User: What is the target, and where does the binder sit?

Expert: It is a PadR N-terminal domain-containing transcription regulator from a Candidatus Bathyarchaeota archaeon. The site combines a helical surface with neighbouring strands rich in basic residues.

User: Here are the sequences.

Target: MPRKRIPSWIKEIYKGYLKLLILVLLSKKPMHGYEIMNEVEARTLGLWRPTAGGIYPLLKRMEERGEVRGEWRKVSNRRRKVYRITPTGRGKLRRALEKQKILTDTLDGLCAEFLTEILEAKPPPEPKPLSLLQEILPLRSLKPKTIKEKRRLLLTLKDRMEKAVETMQTILEEIDEKLTQMERDPTKIS

Starting 85-residue minibinder: MEISEDEEEEKFLETFLELVEIYKEDLEDLLDEGIISEEEIKKKLIEFAIELGRDMAAELVGDDDEAEELFKKAIRAFMKYIDDE

Backbone model:
Amino acid sequence: MPRKRIPSWIKEIYKGYLKLLILVLLSKKPMHGYEIMNEVEARTLGLWRPTAGGIYPLLKRMEERGEVRGEWRKVSNRRRKVYRITPTGRGKLRRALEKQKILTDTLDGLCAEFLTEILEAKPPPEPKPLSLLQEILPLRSLKPKTIKEKRRLLLTLKDRMEKAVETMQTILEEIDEKLTQMERDPTKIS
Amino acid sequence: MEISEDEEEEKFLETFLELVEIYKEDLEDLLDEGIISEEEIKKKLIEFAIELGRDMAAELVGDDDEAEELFKKAIRAFMKYIDDE
Repeated sequence: MPRKRIPSWIKEIYKGYLKLLILVLLSKKPMHGYEIMNEVEARTLGLWRPTAGGIYPLLKRMEERGEVRGEWRKVSNRRRKVYRITPTGRGKLRRALEKQKILTDTLDGLCAEFLTEILEAKPPPEPKPLSLLQEILPLRSLKPKTIKEKRRLLLTLKDRMEKAVETMQTILEEIDEKLTQMERDPTKIS
Repeated sequence: MEISEDEEEEKFLETFLELVEIYKEDLEDLLDEGIISEEEIKKKLIEFAIELGRDMAAELVGDDDEAEELFKKAIRAFMKYIDDE
């Protein structure tokens, strides 16, 4: 069977996500290129293993756009180019995260509308499943160093998990009610 | 604004070698930390130069034959850079 080439717009989407991840990393601390490569792989759980040939020219383009700034730093008898996020880069990061939140909220809303139609019931309460995942995943980047910081992280995770469980229990109850209605009146499937 | 093919080519090679140097310096840090060997540095630099050179050439010119010629020039510049090191 013939295979189609991956469209160039898909390649641009990959570059866009990689750029966003680089901005997230650099918003936390300055890094040199190889360190960025390793962090991208680690934070995607190995699902994305960028090559140096993909990262280094992207960093160059981001520097040319003013999103990051690279500076040569001396370390003993060697030097490295260390990158950091600029105010322009922080602005782009903020806008990108806002757009991503809008998309996630929209998708959760569409899912809620679908469930409402099938269950003939009110939309589930907040937080919505996709929005919850977005709140939990960034917590992986926190590296608590004290018992107090670890406790605070665990309490935050516990709270978000409890809200997720409550949402799922509500949906399950609505599904059970719909199934019971179908057994009593099979004409109420739609 | 196309000014000169020679000027575009020189800027292309300059950017290519700049990125090679940045990556090489990062790899040498790993060598100092004992994470990587001298042989591994050379292998990684060759792989980088091939990937970078092909991608940069393809982005600069749309014609495959022109891109292949520019890629060959990048590889020759890389080999000279490595020999000088």

Expert: The structures and binding effects that follow, however plausible, are computed rather than measured. Each variant carries one binder mutation and is compared with the parent sequence, the best design so far.

User: What does D26Q do?

Expert: It is predicted to be strongly deleterious. In the binder's first helix, D26 rests against target Y34 and Y56 and hydrogen-bonds to Y56. With the longer, uncharged glutamine, no reliable binding arrangement emerges.

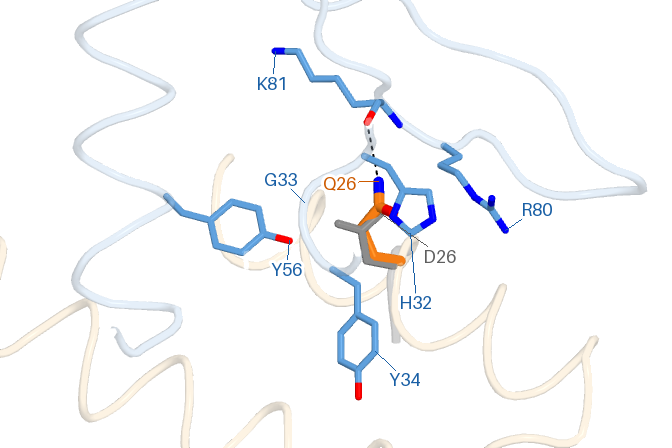
D26Q with target Y34 and Y56; old side chains are gray, new ones orange and target residues blue. Dashes in these pictures mark polar contacts in a single prediction; only those that persist from model to model count as bonds in the text.

User: And E21D?

Expert: That is predicted to be neutral. Aspartate keeps the first helix's salt bridge to target R79, so a shorter acid seems sufficient. The parent sequence stays.

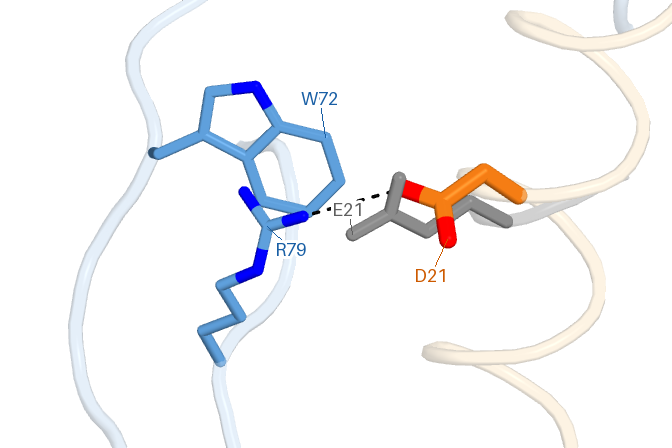
E21D with target W72 and R79.

User: How about L27P?

Expert: It scores far below the parent sequence. L27 only grazes target Y34, yet the variant has no dependable placement. Proline lacks a backbone amide hydrogen and probably disrupts the first helix.

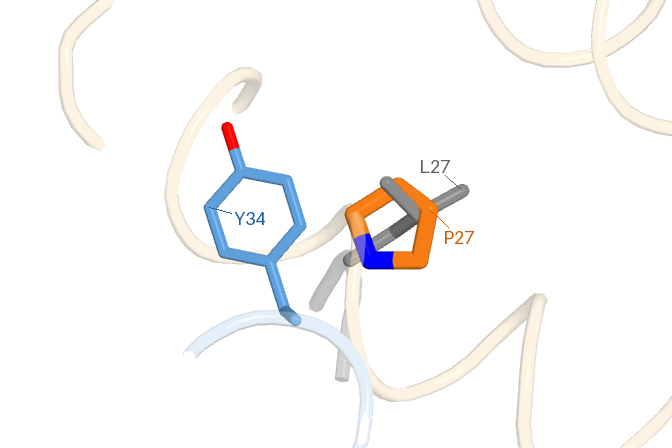
L27P with target Y34.

User: What happens with E51N?

Expert: The mutation is predicted to be deleterious. From the second helix, binder E51 hydrogen-bonds to target T51 and lies against T51 and G53. Asparagine makes no lasting contact, perhaps because it is too short.

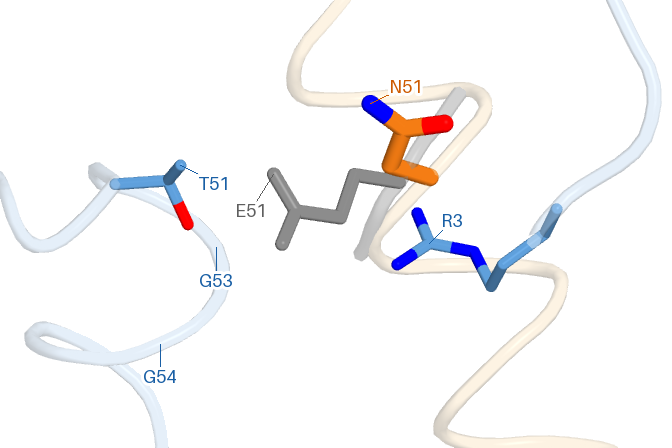
E51N with target T51, G53 and G54.

User: And E18N?

Expert: This variant scores far below the parent sequence. E18, in the first helix, forms salt bridges with target K60 and K81. Asparagine gives up both charge and reach, which may explain why its complex cannot be modelled confidently.

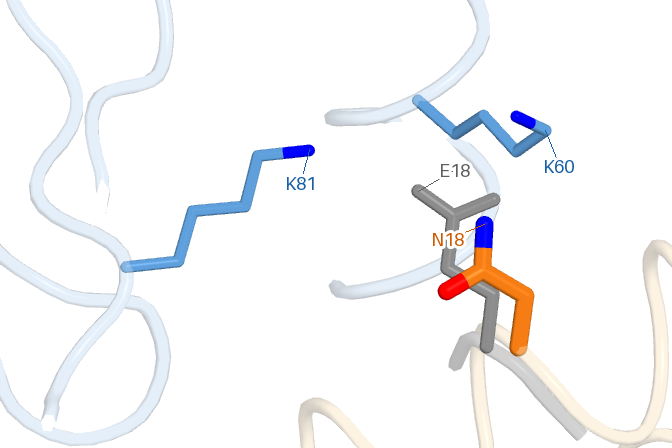
E18N with target K60 and K81.

User: What about D32T?

Expert: It is predicted to be beneficial and joins the parent sequence. Late in the first helix, D32 lies against target R78 and forms a salt bridge with it, whereas threonine only brushes it. These contacts do not explain the gain.

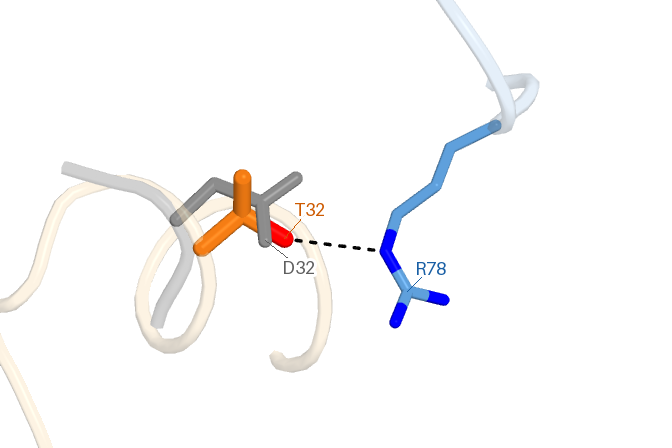
D32T with target R78.

User: How does D26S fare?

Expert: It scores far below the new parent sequence. There, D26 hydrogen-bonds to the backbone of target Y34 as well as to Y56. Serine is polar but shorter and uncharged, and the binder's position becomes uncertain.

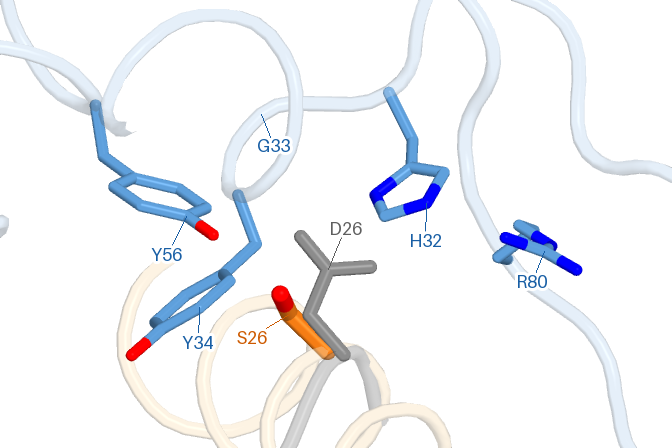
D26S, laid onto the earlier design's pose, with target Y34 and Y56.

User: And A58E?

Expert: The predicted effect is neutral, so alanine stays. A58, in the second helix, has no persistent target contact. Glutamate adds salt bridges to target R3 and R5, but exposed charge pairs often gain little over contact with water.

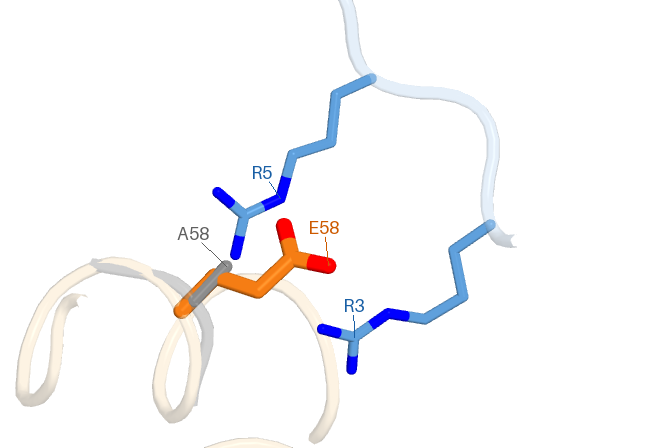
A58E with target R3 and R5.

User: What does D26V do?

Expert: It is predicted to be strongly deleterious, with no trustworthy model of the complex. Valine's side chain cannot hydrogen-bond to target Y34 or Y56. Alongside glutamine and serine, this suggests the position needs aspartate's combination of charge and shape.

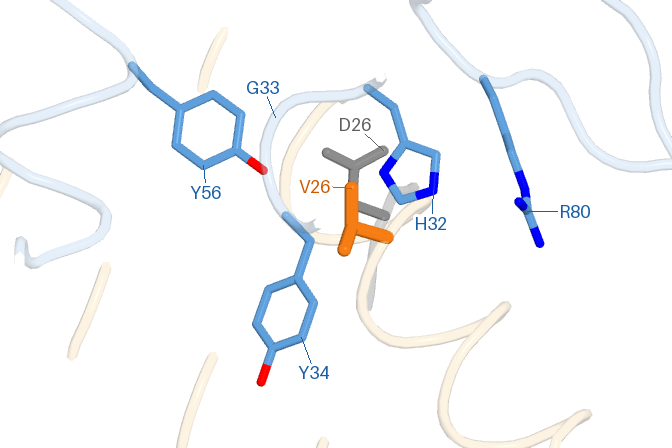
D26V with target Y34 and Y56.

User: How about Y23W?

Expert: It scores level with the parent sequence and is not kept. Y23, in the first helix, nestles against target Y34, A52 and Y56. Tryptophan preserves these contacts and adds target M37, so either aromatic appears to fit.

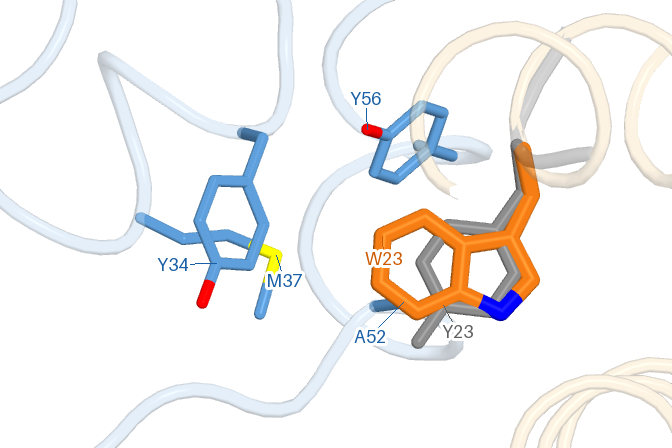
Y23W with target Y34, M37, A52 and Y56.

User: And D29V?

Expert: This variant scores above the parent sequence and replaces it. The first helix trades D29's salt bridge to target R80 for valine packing against V75, R78 and R80. Arginine has a hydrocarbon stem, which may suit a nonpolar neighbour. Binder D26 also gains a backbone hydrogen bond with R80, while binder L19 and E25 gain packing on target K60 and R79, respectively.

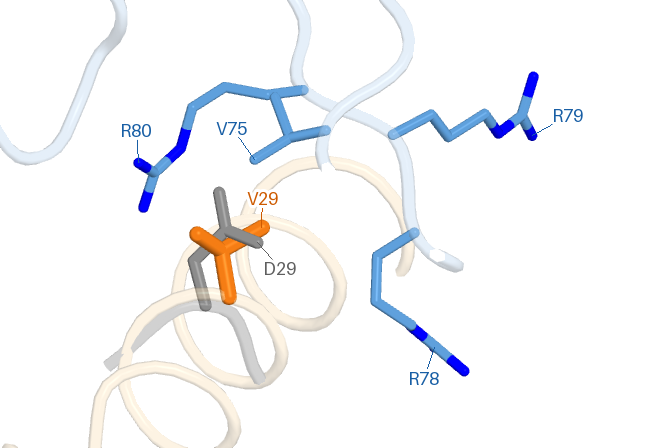
D29V with target V75, R78 and R80.

User: What happens with F48Q?

Expert: It is predicted to be strongly deleterious. F48, in the second helix, covers target A52, G53 and Y56. Glutamine touches target T51 and A52 and hydrogen-bonds to A52's backbone, but leaves G53 and Y56. Binder D26 also loses its packing on Y56, and binder E51 its hydrogen bond. The ring probably supports this whole patch.

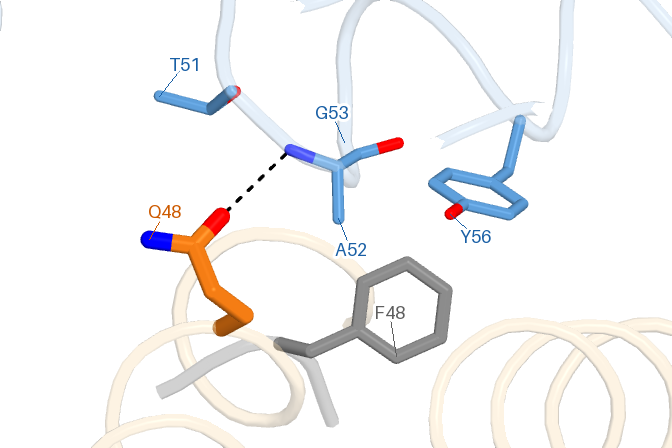
F48Q with target T51, A52, G53 and Y56.

User: And E25N?

Expert: That is predicted to be neutral, so E25 remains. Asparagine still packs from the first helix against target W72 and R79, but loses the salt bridge to R78, which appears dispensable.

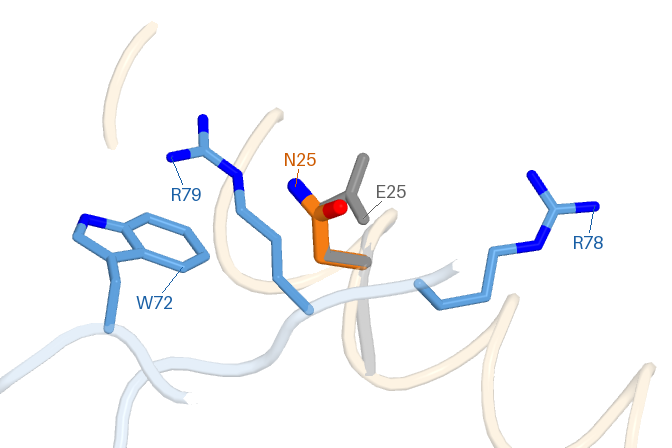
E25N with target W72, R78 and R79.

User: What about I22F?

Expert: It scores far below the parent sequence. I22, in the first helix, fits among target Y56, W72 and K81. Phenylalanine also reaches Y83, and new salt bridges form elsewhere, but binder E21 loses its bridge to target R79 and binder Y23 leaves target Y34. The larger ring may push the binder out of position.

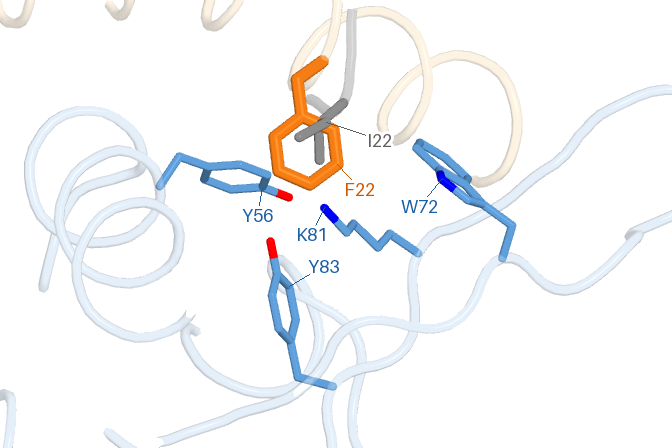
I22F with target Y56, W72, K81 and Y83.

User: How does T32D fare?

Expert: The reversal is predicted to be neutral, and T32 stays. Aspartate recovers its packing and salt bridge with target R78, while binder E25 loses its own bridge there. Threonine's earlier advantage is not evident with V29 present.

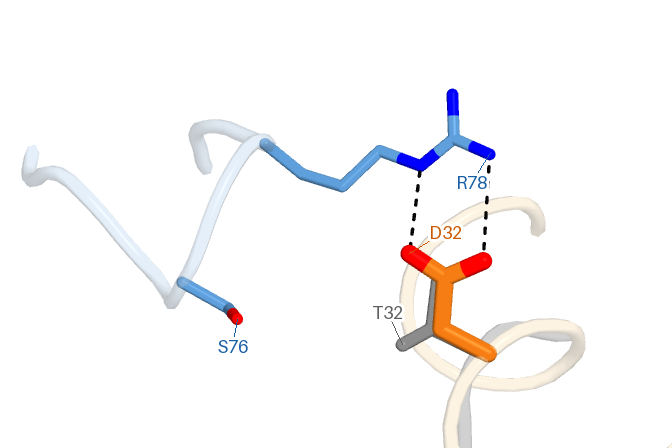
T32D with target S76 and R78.

User: And L19W?

Expert: It is predicted to be strongly deleterious. L19, in the first helix, leans on target P57 and K60. Tryptophan leaves P57 and contacts target Y56, L59, K60 and Y83. Binder E18 loses its salt bridge to K60 and binder D26 its packing on Y56, suggesting that the bulk disturbs its neighbours.

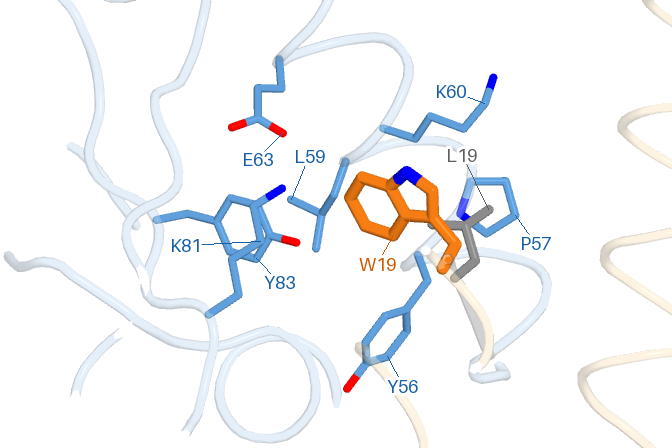
L19W with target Y56, P57, L59, K60 and Y83.

User: What does K24R do?

Expert: It scores about the same as the parent sequence, which is retained. Both residues put a positive charge on the first helix near target R78, so any repulsion presumably persists.

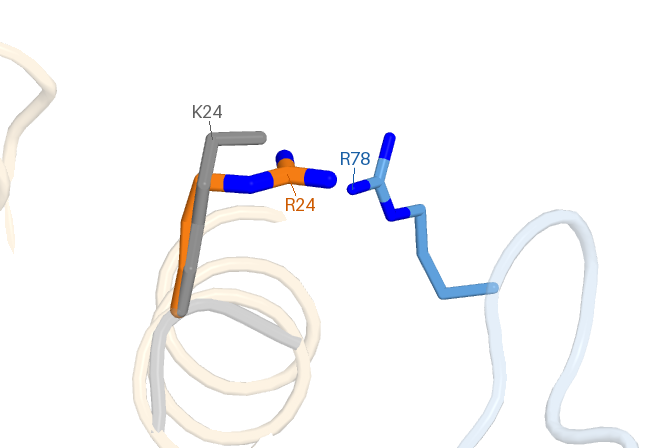
K24R with target R78.

User: And F48D?

Expert: This variant scores below the parent sequence. Aspartate only skims target A52, losing phenylalanine's contact with G53 and Y56. Some packing appears elsewhere, but binder L19, D26 and E51 each lose some. As with glutamine, a polar group seems a poor substitute for the ring.

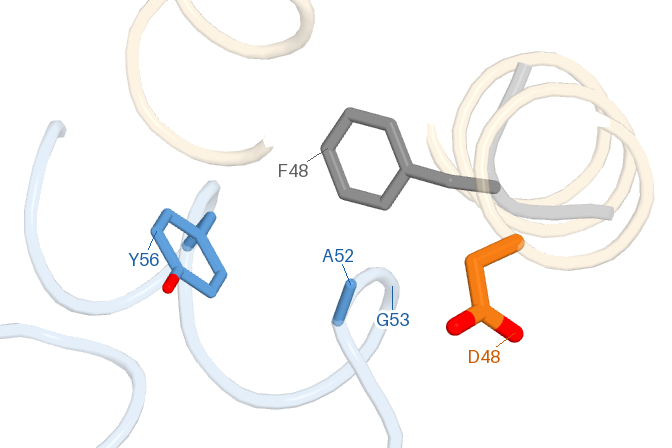
F48D with target A52, G53 and Y56.

User: Which design is best overall?

Expert: The one carrying D32T and D29V. It scores far above the starting design, and its interface is predicted with confidence.

Final binder: MEISEDEEEEKFLETFLELVEIYKEDLEVLLTEGIISEEEIKKKLIEFAIELGRDMAAELVGDDDEAEELFKKAIRAFMKYIDDE

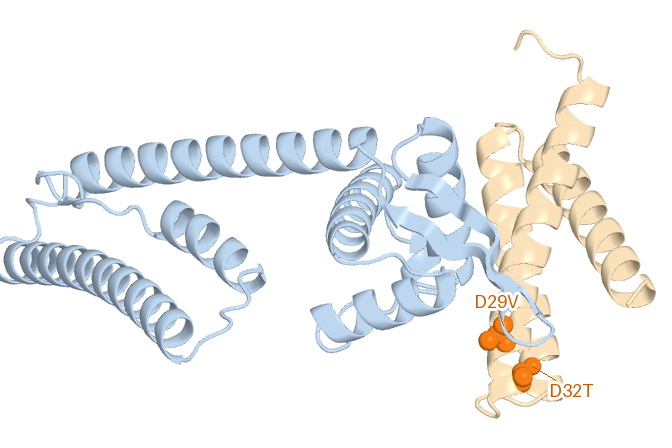
The final complex, with the target pale blue, the binder pale orange and changed side chains as orange spheres.

User: What does this target want from a binder?

Expert: The predictions favor a close-fitting nonpolar core on the binder: L19 against target P57 and K60, I22 among Y56, W72 and K81, and F48 over A52, G53 and Y56. Binder position 23 accepts tyrosine or tryptophan.

Around that core, they favor aspartate at binder position 26 beside target Y34, Y56 and R80, glutamate at 18 for target K60, and glutamate at 51 for target T51. At binder position 29, valine is preferred to aspartate against target V75 and the nearby arginines. Binder positions 21, 24, 25, 32 and 58 tolerate the alternatives tried.

The changes to avoid are replacing D26, putting asparagine at 18 or 51, bulky rings at 19 or 22, polar residues at 48, and proline within the first helix. Extra contacts or salt bridges alone do not reliably improve predicted binding.